The surface this minibinder covered was a short, arginine-bearing helix, plus neighbouring loops and a strand, on a bacterial methylated-DNA--[protein]-cysteine S-methyltransferase. All structures and outcomes here were predicted by a model, and none was measured.

Target: MAGPDKAAAGRGDRLGARNRAAHGRAHSAGGWSNEWDGRVRDTLEVAAASVTTELGPVWILATSAGLRGLGLGEREAPSAREARALGIRYVQRPRWTDPTRRSLEDYFAGREPALDVKLDLAEGSPFERRVWDVTRRVKYGTVVSYGTLAARIGVPGGARAVGNALGKNPVPIVVPCHRVIHGDKSIGGFSSGLKWKRFLLELERGQLELGWERGREKGSRIA

Starting binder: MTYLEKIEKLEGSPIPQGVLVFEMFEEMSIEEIEKLIAEIKNPEKKKIAIKVFEGYKKVKAEE

In silico complex, binder last:
Amino acid sequence: MAGPDKAAAGRGDRLGARNRAAHGRAHSAGGWSNEWDGRVRDTLEVAAASVTTELGPVWILATSAGLRGLGLGEREAPSAREARALGIRYVQRPRWTDPTRRSLEDYFAGREPALDVKLDLAEGSPFERRVWDVTRRVKYGTVVSYGTLAARIGVPGGARAVGNALGKNPVPIVVPCHRVIHGDKSIGGFSSGLKWKRFLLELERGQLELGWERGREKGSRIA
Amino acid sequence: MTYLEKIEKLEGSPIPQGVLVFEMFEEMSIEEIEKLIAEIKNPEKKKIAIKVFEGYKKVKAEE
């Protein structure tokens, strides 16, 4: 950590909390605003909500600027203690999470949602952001290959790099990385585990409701 | 696998990675964490670890 170079340069009158500036980026590299030290210098205010699903809760984290994180069931949302260590302060702001929560409720009920919610994701390399932007356009109930997505991004032959960027997706479902599979139709990877990837794909094609019921009475057969 | 190896191989987005780093720090002394962070080679992982360590110290100081 460099010494006190010009860390306090900011607003000039910013003594106090706003800007210890610190970490790092007195002259940020231009588009880098969503790292741990984005606009929120000391803490980031985050609202949390969840949606209950057959595979467990899906947690939602949002800021005043939009949806920031979405996690699928395998781990809980960060505890208040964990969040605080990450520079996050949980606040009660239902309006920040309500658009995403309502859309996910529709989604998990088997309806095509309007997942056009605002995102707060100015993180990652320019390549990663491009991957996420293009992935967001993959339509509900369809799939594309990693290679096809790479070509759409303008980097034919970059399927592995696309997969790496999708593995860093902060908001699965809303950026529908589960819809990206291998060219031979095998399922590919998924950061939340393949159980979740299969579930999401089956839900979108109407097949999951049948799978959910297979441990109960047999439903009517359709020849 | 060592904690250094685990940190260098972390996957996923920053918040889940940060939780995993925090959990590792809970099993270490402050001195051990400082040495670990100094050894991290990947700049993005090092940045995450430094940020989590700053928060970890604040949490521990209040306990």

The binder's second helix laid Ile15, Val19 and Phe22 against the target, while its fourth contributed Val59. Binder glutamates paired with the target's Arg75, Arg81, Arg84 and Lys168. Mutations below are always the binder's, and each variant was compared with the template, the best design up to then.

The predicted affinity of Leu20Asp + Glu44Gln + Lys60Asp was far lower than that of the starting template, and no reliable binding mode emerged. Asp20 and Asp60 might have suited the target's nearby Arg75 and Arg81, but Gln44 gave up the charge that paired with target Lys168. That loss may have outweighed any benefit.

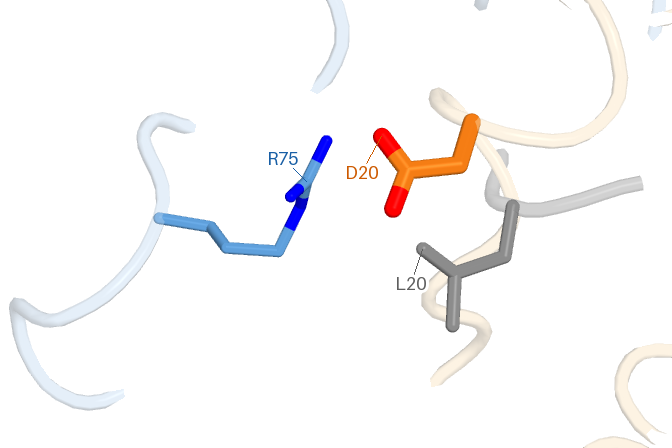
Leu20Asp near target Arg75, overlaid on the template's pose, with the old side chain gray, the new one orange and target residues blue. Here and below, any dashes link polar atoms that lie close in one sampled model; the text counts only contacts that most of the models share.

Following Val19Ala + Glu23Met + Glu27Gly + Gly55Ser, the complex showed badly impaired binding in the model, with no dependable placement. Ala19 shortened a side chain resting on target Pro78, and Met23 could not keep the salt bridge to target Arg75. Gly27 may also have destabilized the helix.

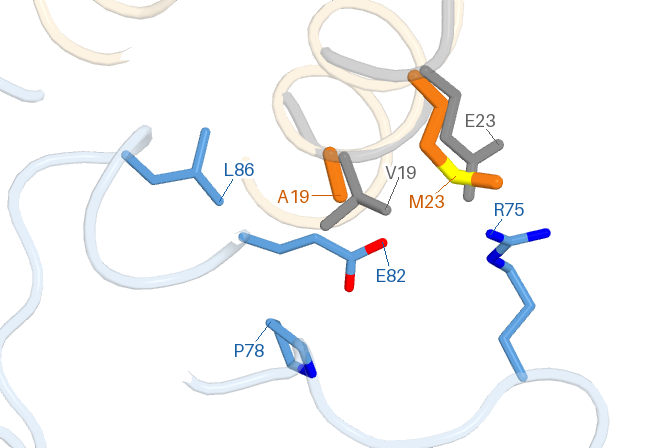
Val19Ala and Glu23Met on the template's pose, with target Arg75, Pro78 and Glu82.

Pro14Glu + Ile15Asp was predicted to make the binder bind much worse, leaving its position uncertain. Pro14 had rested against target Glu123, where another acid would probably be repelled. Ile15 had leaned on target Ile88, a greasy neighbour offering nothing to compensate an aspartate for losing its water.

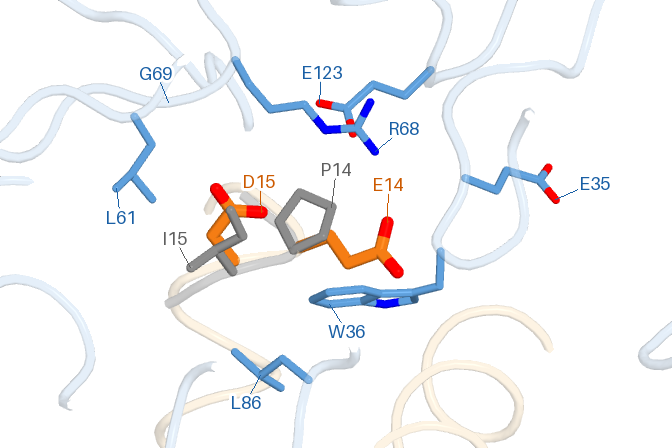
Pro14Glu and Ile15Asp on the template's pose, near target Leu61, Leu86 and Glu123.

Judging by the model, Ser13Ala + Ile15Val + Val59Glu + Glu62Asn may well bind far less tightly than the template. The binder shifted toward target Trp32. Ala13 still met target Pro170, but the shorter Val15 left target Ile88 and only grazed other residues. Glu59 took over the salt bridge to target Arg84 that Asn62 lost, while giving up valine's packing on target Arg81 and Ala85. The bridge apparently could not make up for the reduced packing.

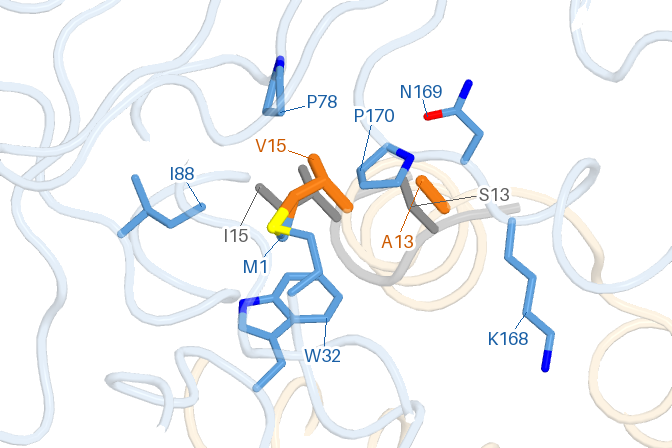
Ser13Ala and Ile15Val, with target Trp32, Pro78, Ile88 and Pro170.

With Val19Phe + Glu63Tyr present, the binder's hold was expected to loosen sharply, and it found no convincing fit. A phenyl ring may have been too large for valine's place against target Pro78, and Tyr63 removed a charge partner of target Arg81.

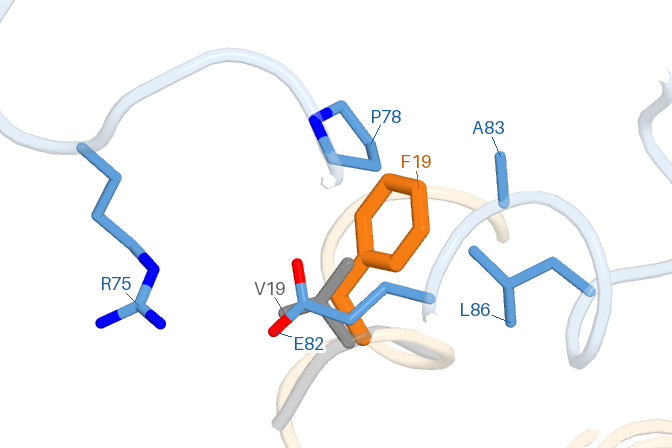
Val19Phe on the template's pose, beside target Pro78, Glu82 and Leu86.

Adding Tyr3Asp + Ile15Gly + Gly55Ala + Val59Ala made predicted binding much weaker, with no settled orientation. The likely cost was stripping nonpolar bulk from both contacting helices: Ile15 had covered target Ile88, and Val59 had covered target Arg81, Arg84 and Ala85.

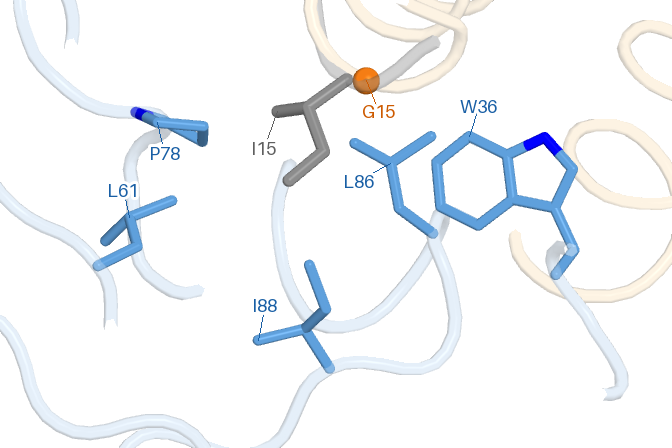
Ile15Gly on the template's pose, with target Leu61, Pro78, Leu86 and Ile88.

Ser13Asp + Pro14Glu + Gly18Leu + Glu23Met seemingly had far lower affinity in the prediction, which could not place it reliably. It put acids by target Pro170 and Glu123 and gave up the bridge to target Arg75. Leu18 may also have crowded target Leu86, which even glycine had brushed.

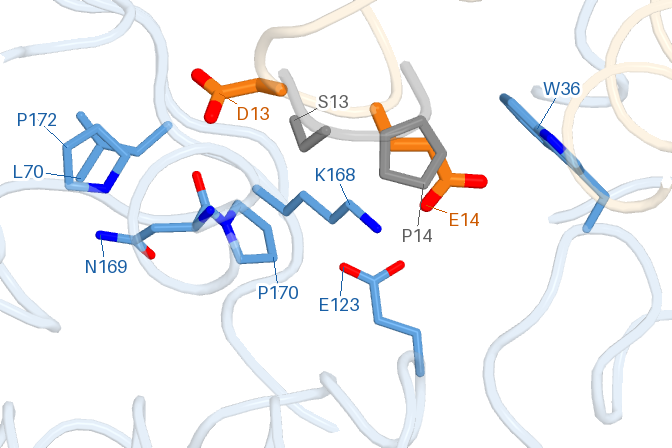
Ser13Asp and Pro14Glu on the template's pose, near target Glu123, Lys168 and Pro170.

After Phe22Met + Glu44Ala + Tyr56Glu + Glu62Tyr, modelled binding was severely impaired and the docking was ambiguous. Phe22 had spread its ring across target Arg81, Glu82 and Ala85, which flexible methionine might cover less well. The charges pairing with target Lys168 and Arg84 went too, so no single cause stood out.

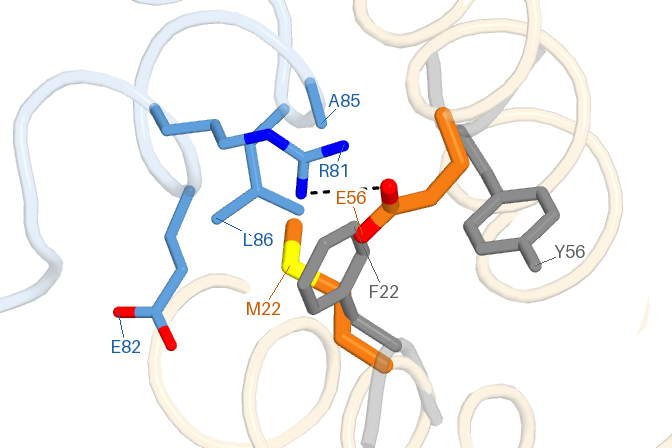
Phe22Met and Tyr56Glu, with target Arg81, Glu82, Ala85 and Leu86.

Pro14Arg + Ile15Arg + Gly18Tyr made the binder a much worse predicted partner, without a trustworthy pose. Arg14 could in principle have paired with target Glu123. However, Arg15 put a charge where isoleucine had met target Ile88, and Tyr18 probably lacked room beside target Leu86.

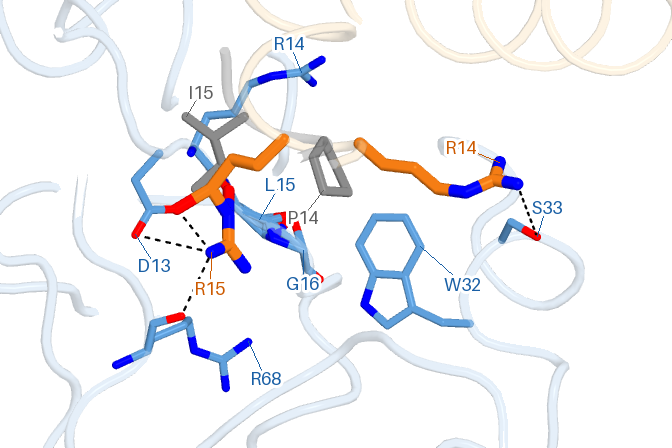
Pro14Arg and Ile15Arg, with target Asp13, Arg14, Trp32 and Arg68.

On the model's evidence, Leu20Val + Val52Met + Tyr56Gln may well bind more tightly than the template. Val52 had only skimmed target Ala85 and Leu86, whereas the longer Met52 settled against both, plausibly burying more nonpolar surface. Val20 lost a faint contact with target Arg75, and Gln56 remained at the edge of target Ala85. As the binder shifted, its Val19 reached target Glu82, and its Lys51 lay against target Leu86 and hydrogen-bonded to that residue's backbone. The three mutations shared the credit, and this variant became the template.

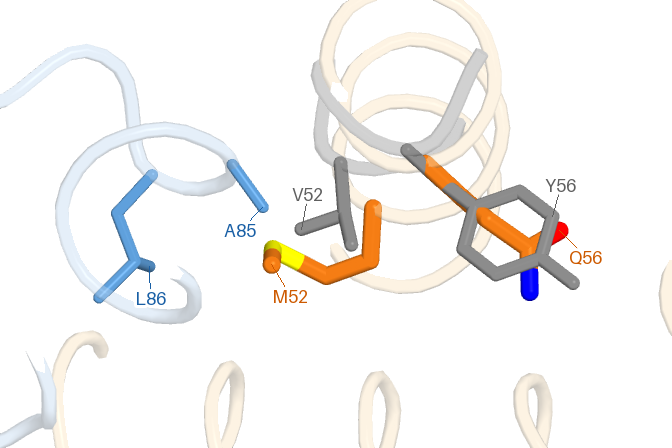
Val52Met and Tyr56Gln beside target Ala85 and Leu86.

Once Gly12Pro + Glu26Ala + Gln56Leu was present, the predicted grip loosened greatly and no clear arrangement remained. Ala26 could not form a salt bridge with target Arg81. Proline may also have forced an awkward shape on the binder loop passing target Gly167 and Lys168.

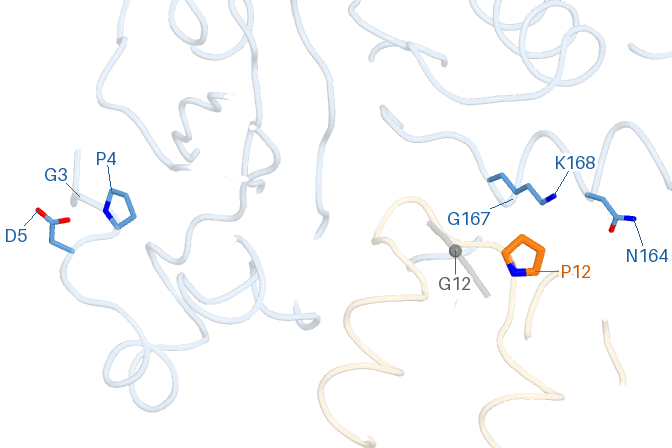
Gly12Pro, with target Asn164, Gly167 and Lys168.

Adding Val20Ile + Glu26Lys + Met52Leu should make binding far weaker, according to a model that could no longer seat the binder with confidence. Lys26 faced target Arg81 with a like charge, the most obvious liability. Branched Leu52 may also have fitted target Ala85 and Leu86 less well than methionine.

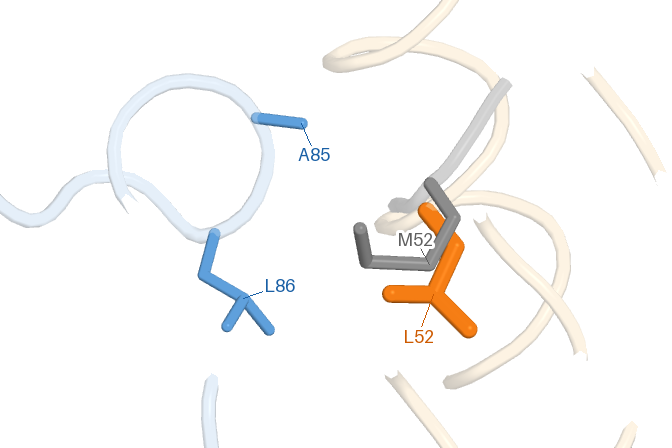
Met52Leu on the template's pose, next to target Ala85 and Leu86.

The computed affinity of Pro14Ile + Pro16Asp + Glu23Met + Gln56Tyr fell far below the template's. In a shifted pose, Ile14 met target Gly31 and Trp32, and Asp16 took up the bridge to target Arg75 that Met23 had dropped. The apparent price was Pro16's packing on target Trp59 and Lys51's hold on target Leu86.

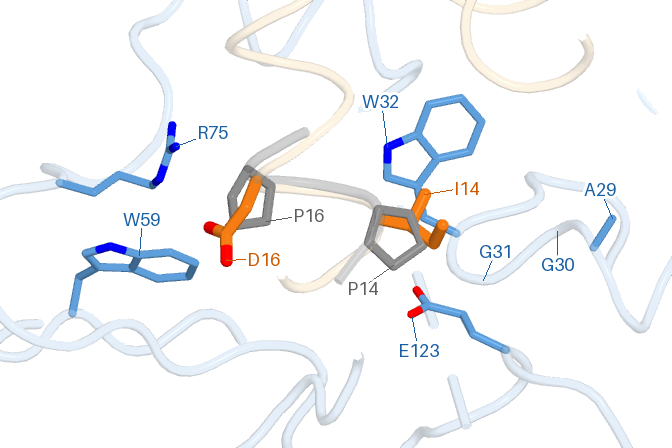
Pro14Ile and Pro16Asp, with target Gly31, Trp32, Trp59 and Arg75.

Following Pro14Tyr + Gln17His, the complex showed improved predicted binding. Pro14 had no persistent contact in this template, but tyrosine reached target Leu86 and Glu123. A large ring with a polar tip plausibly suited that mixed surface, where charged residues and isoleucine had appeared only in weaker variants. His17, like the glutamine before it, made no lasting contact. The binder moved and lost Lys51's hydrogen bond to target Leu86, and both mutations were carried forward.

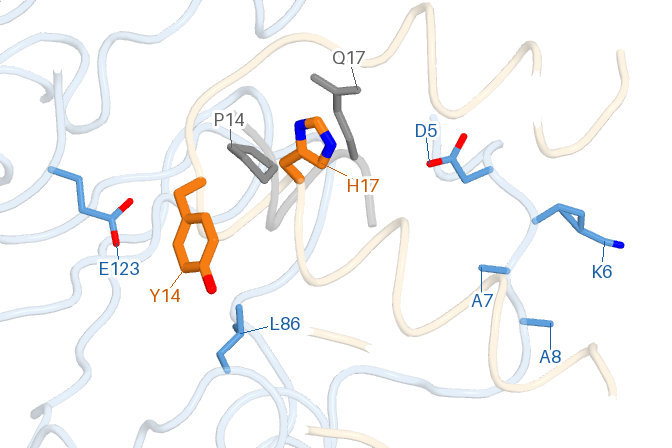
Pro14Tyr and Gln17His, with target Leu86 and Glu123.

Ser13Thr + Phe22Met + Val59Ile was computed to make binding much worse, with no credible docking. These substitutions looked conservative, but all altered existing packing: Ser13 on target Pro170, and Phe22 and Val59 on the target helix around Arg81 and Ala85. Shape probably mattered as much as hydrophobicity there.

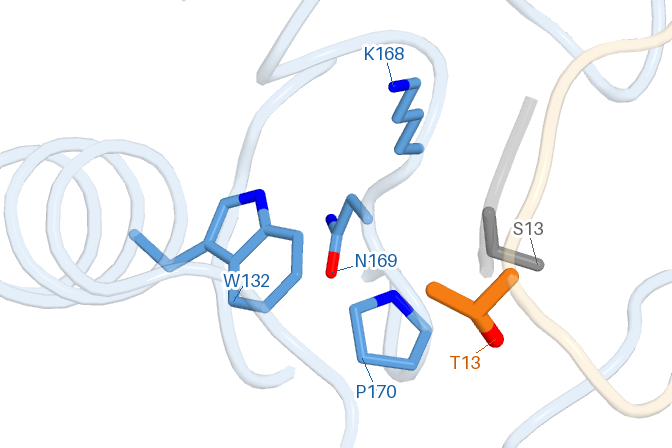
Ser13Thr, with target Lys168, Asn169 and Pro170.

Taken as a set, Tyr3Asn + His17Gln + Ile50Glu + Glu62Ser was predicted to bind more tightly than the template. Ser62 replaced a salt bridge to target Arg84 with a hydrogen bond, and the pose shifted. The other three positions had no steady contact before or after, so the contacts did not really explain the gain. This became the template, and its return to Gln17 suggested that tyrosine had been the useful part of the earlier pair.

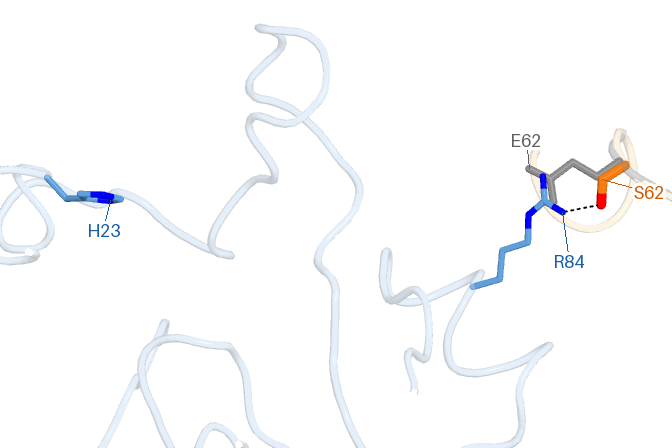
Glu62Ser, with target His23 and Arg84.

With Ser13Asp + Glu63Gln in place, the modelled hold loosened drastically and the binding mode became uncertain. Asp13 brought a charge against nonpolar target Pro170, while Gln63 kept glutamate's shape but lost the charge that paired with target Arg81. Either could have been responsible.

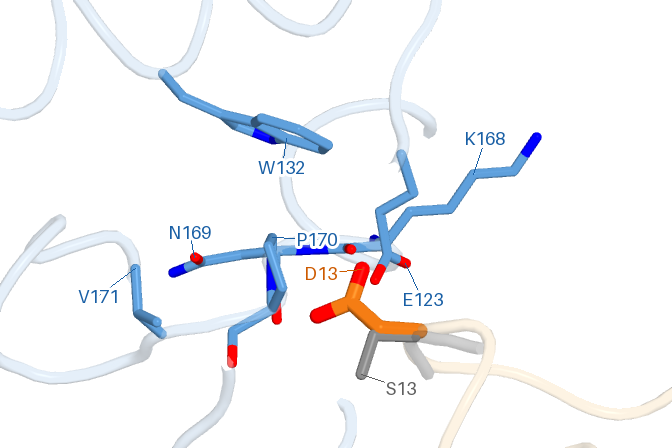
Ser13Asp on the template's pose, near target Lys168, Asn169 and Pro170.

The best design overall carried Tyr3Asn + Pro14Tyr + Leu20Val + Ile50Glu + Val52Met + Tyr56Gln + Glu62Ser. It was predicted to bind far better than the start, with a confidently modelled interface.

Final binder: MTNLEKIEKLEGSYIPQGVVVFEMFEEMSIEEIEKLIAEIKNPEKKKIAEKMFEGQKKVKASE

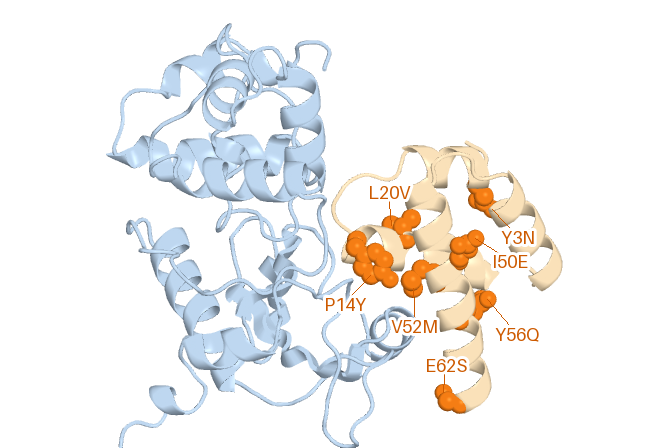
The final complex, with the target pale blue, the binder pale orange and side chains differing from the start as orange spheres.

The predictions favored close nonpolar coverage of the target's helix: an aromatic binder Phe22 and compact Val59 around target Arg81 and Ala85, and a long Met52 over target Ala85 and Leu86. Alongside, they favored Val19 on target Pro78, Ile15 against target Leu61 and Pro78, a small Ser13 by target Pro170, and Tyr14, whose final contact was a backbone hydrogen bond with target Glu123.

Around that core, they favored keeping the binder's acids: Glu23 for target Arg75, Glu26 and Glu63 for target Arg81, and Glu44 for target Lys168. Binder Lys58 paired with target Asp42, and a neutral Ser62 sufficed for target Arg84. Since mutations always came in groups, these assignments remained inferences. The changes to avoid, on the same predictions, were charges at binder positions 13 to 15, bulk at 18 or 19, shrinking or reshaping Ile15, Phe22 or Val59, and removing or reversing the acids facing the target's Arg75, Arg81 and Lys168.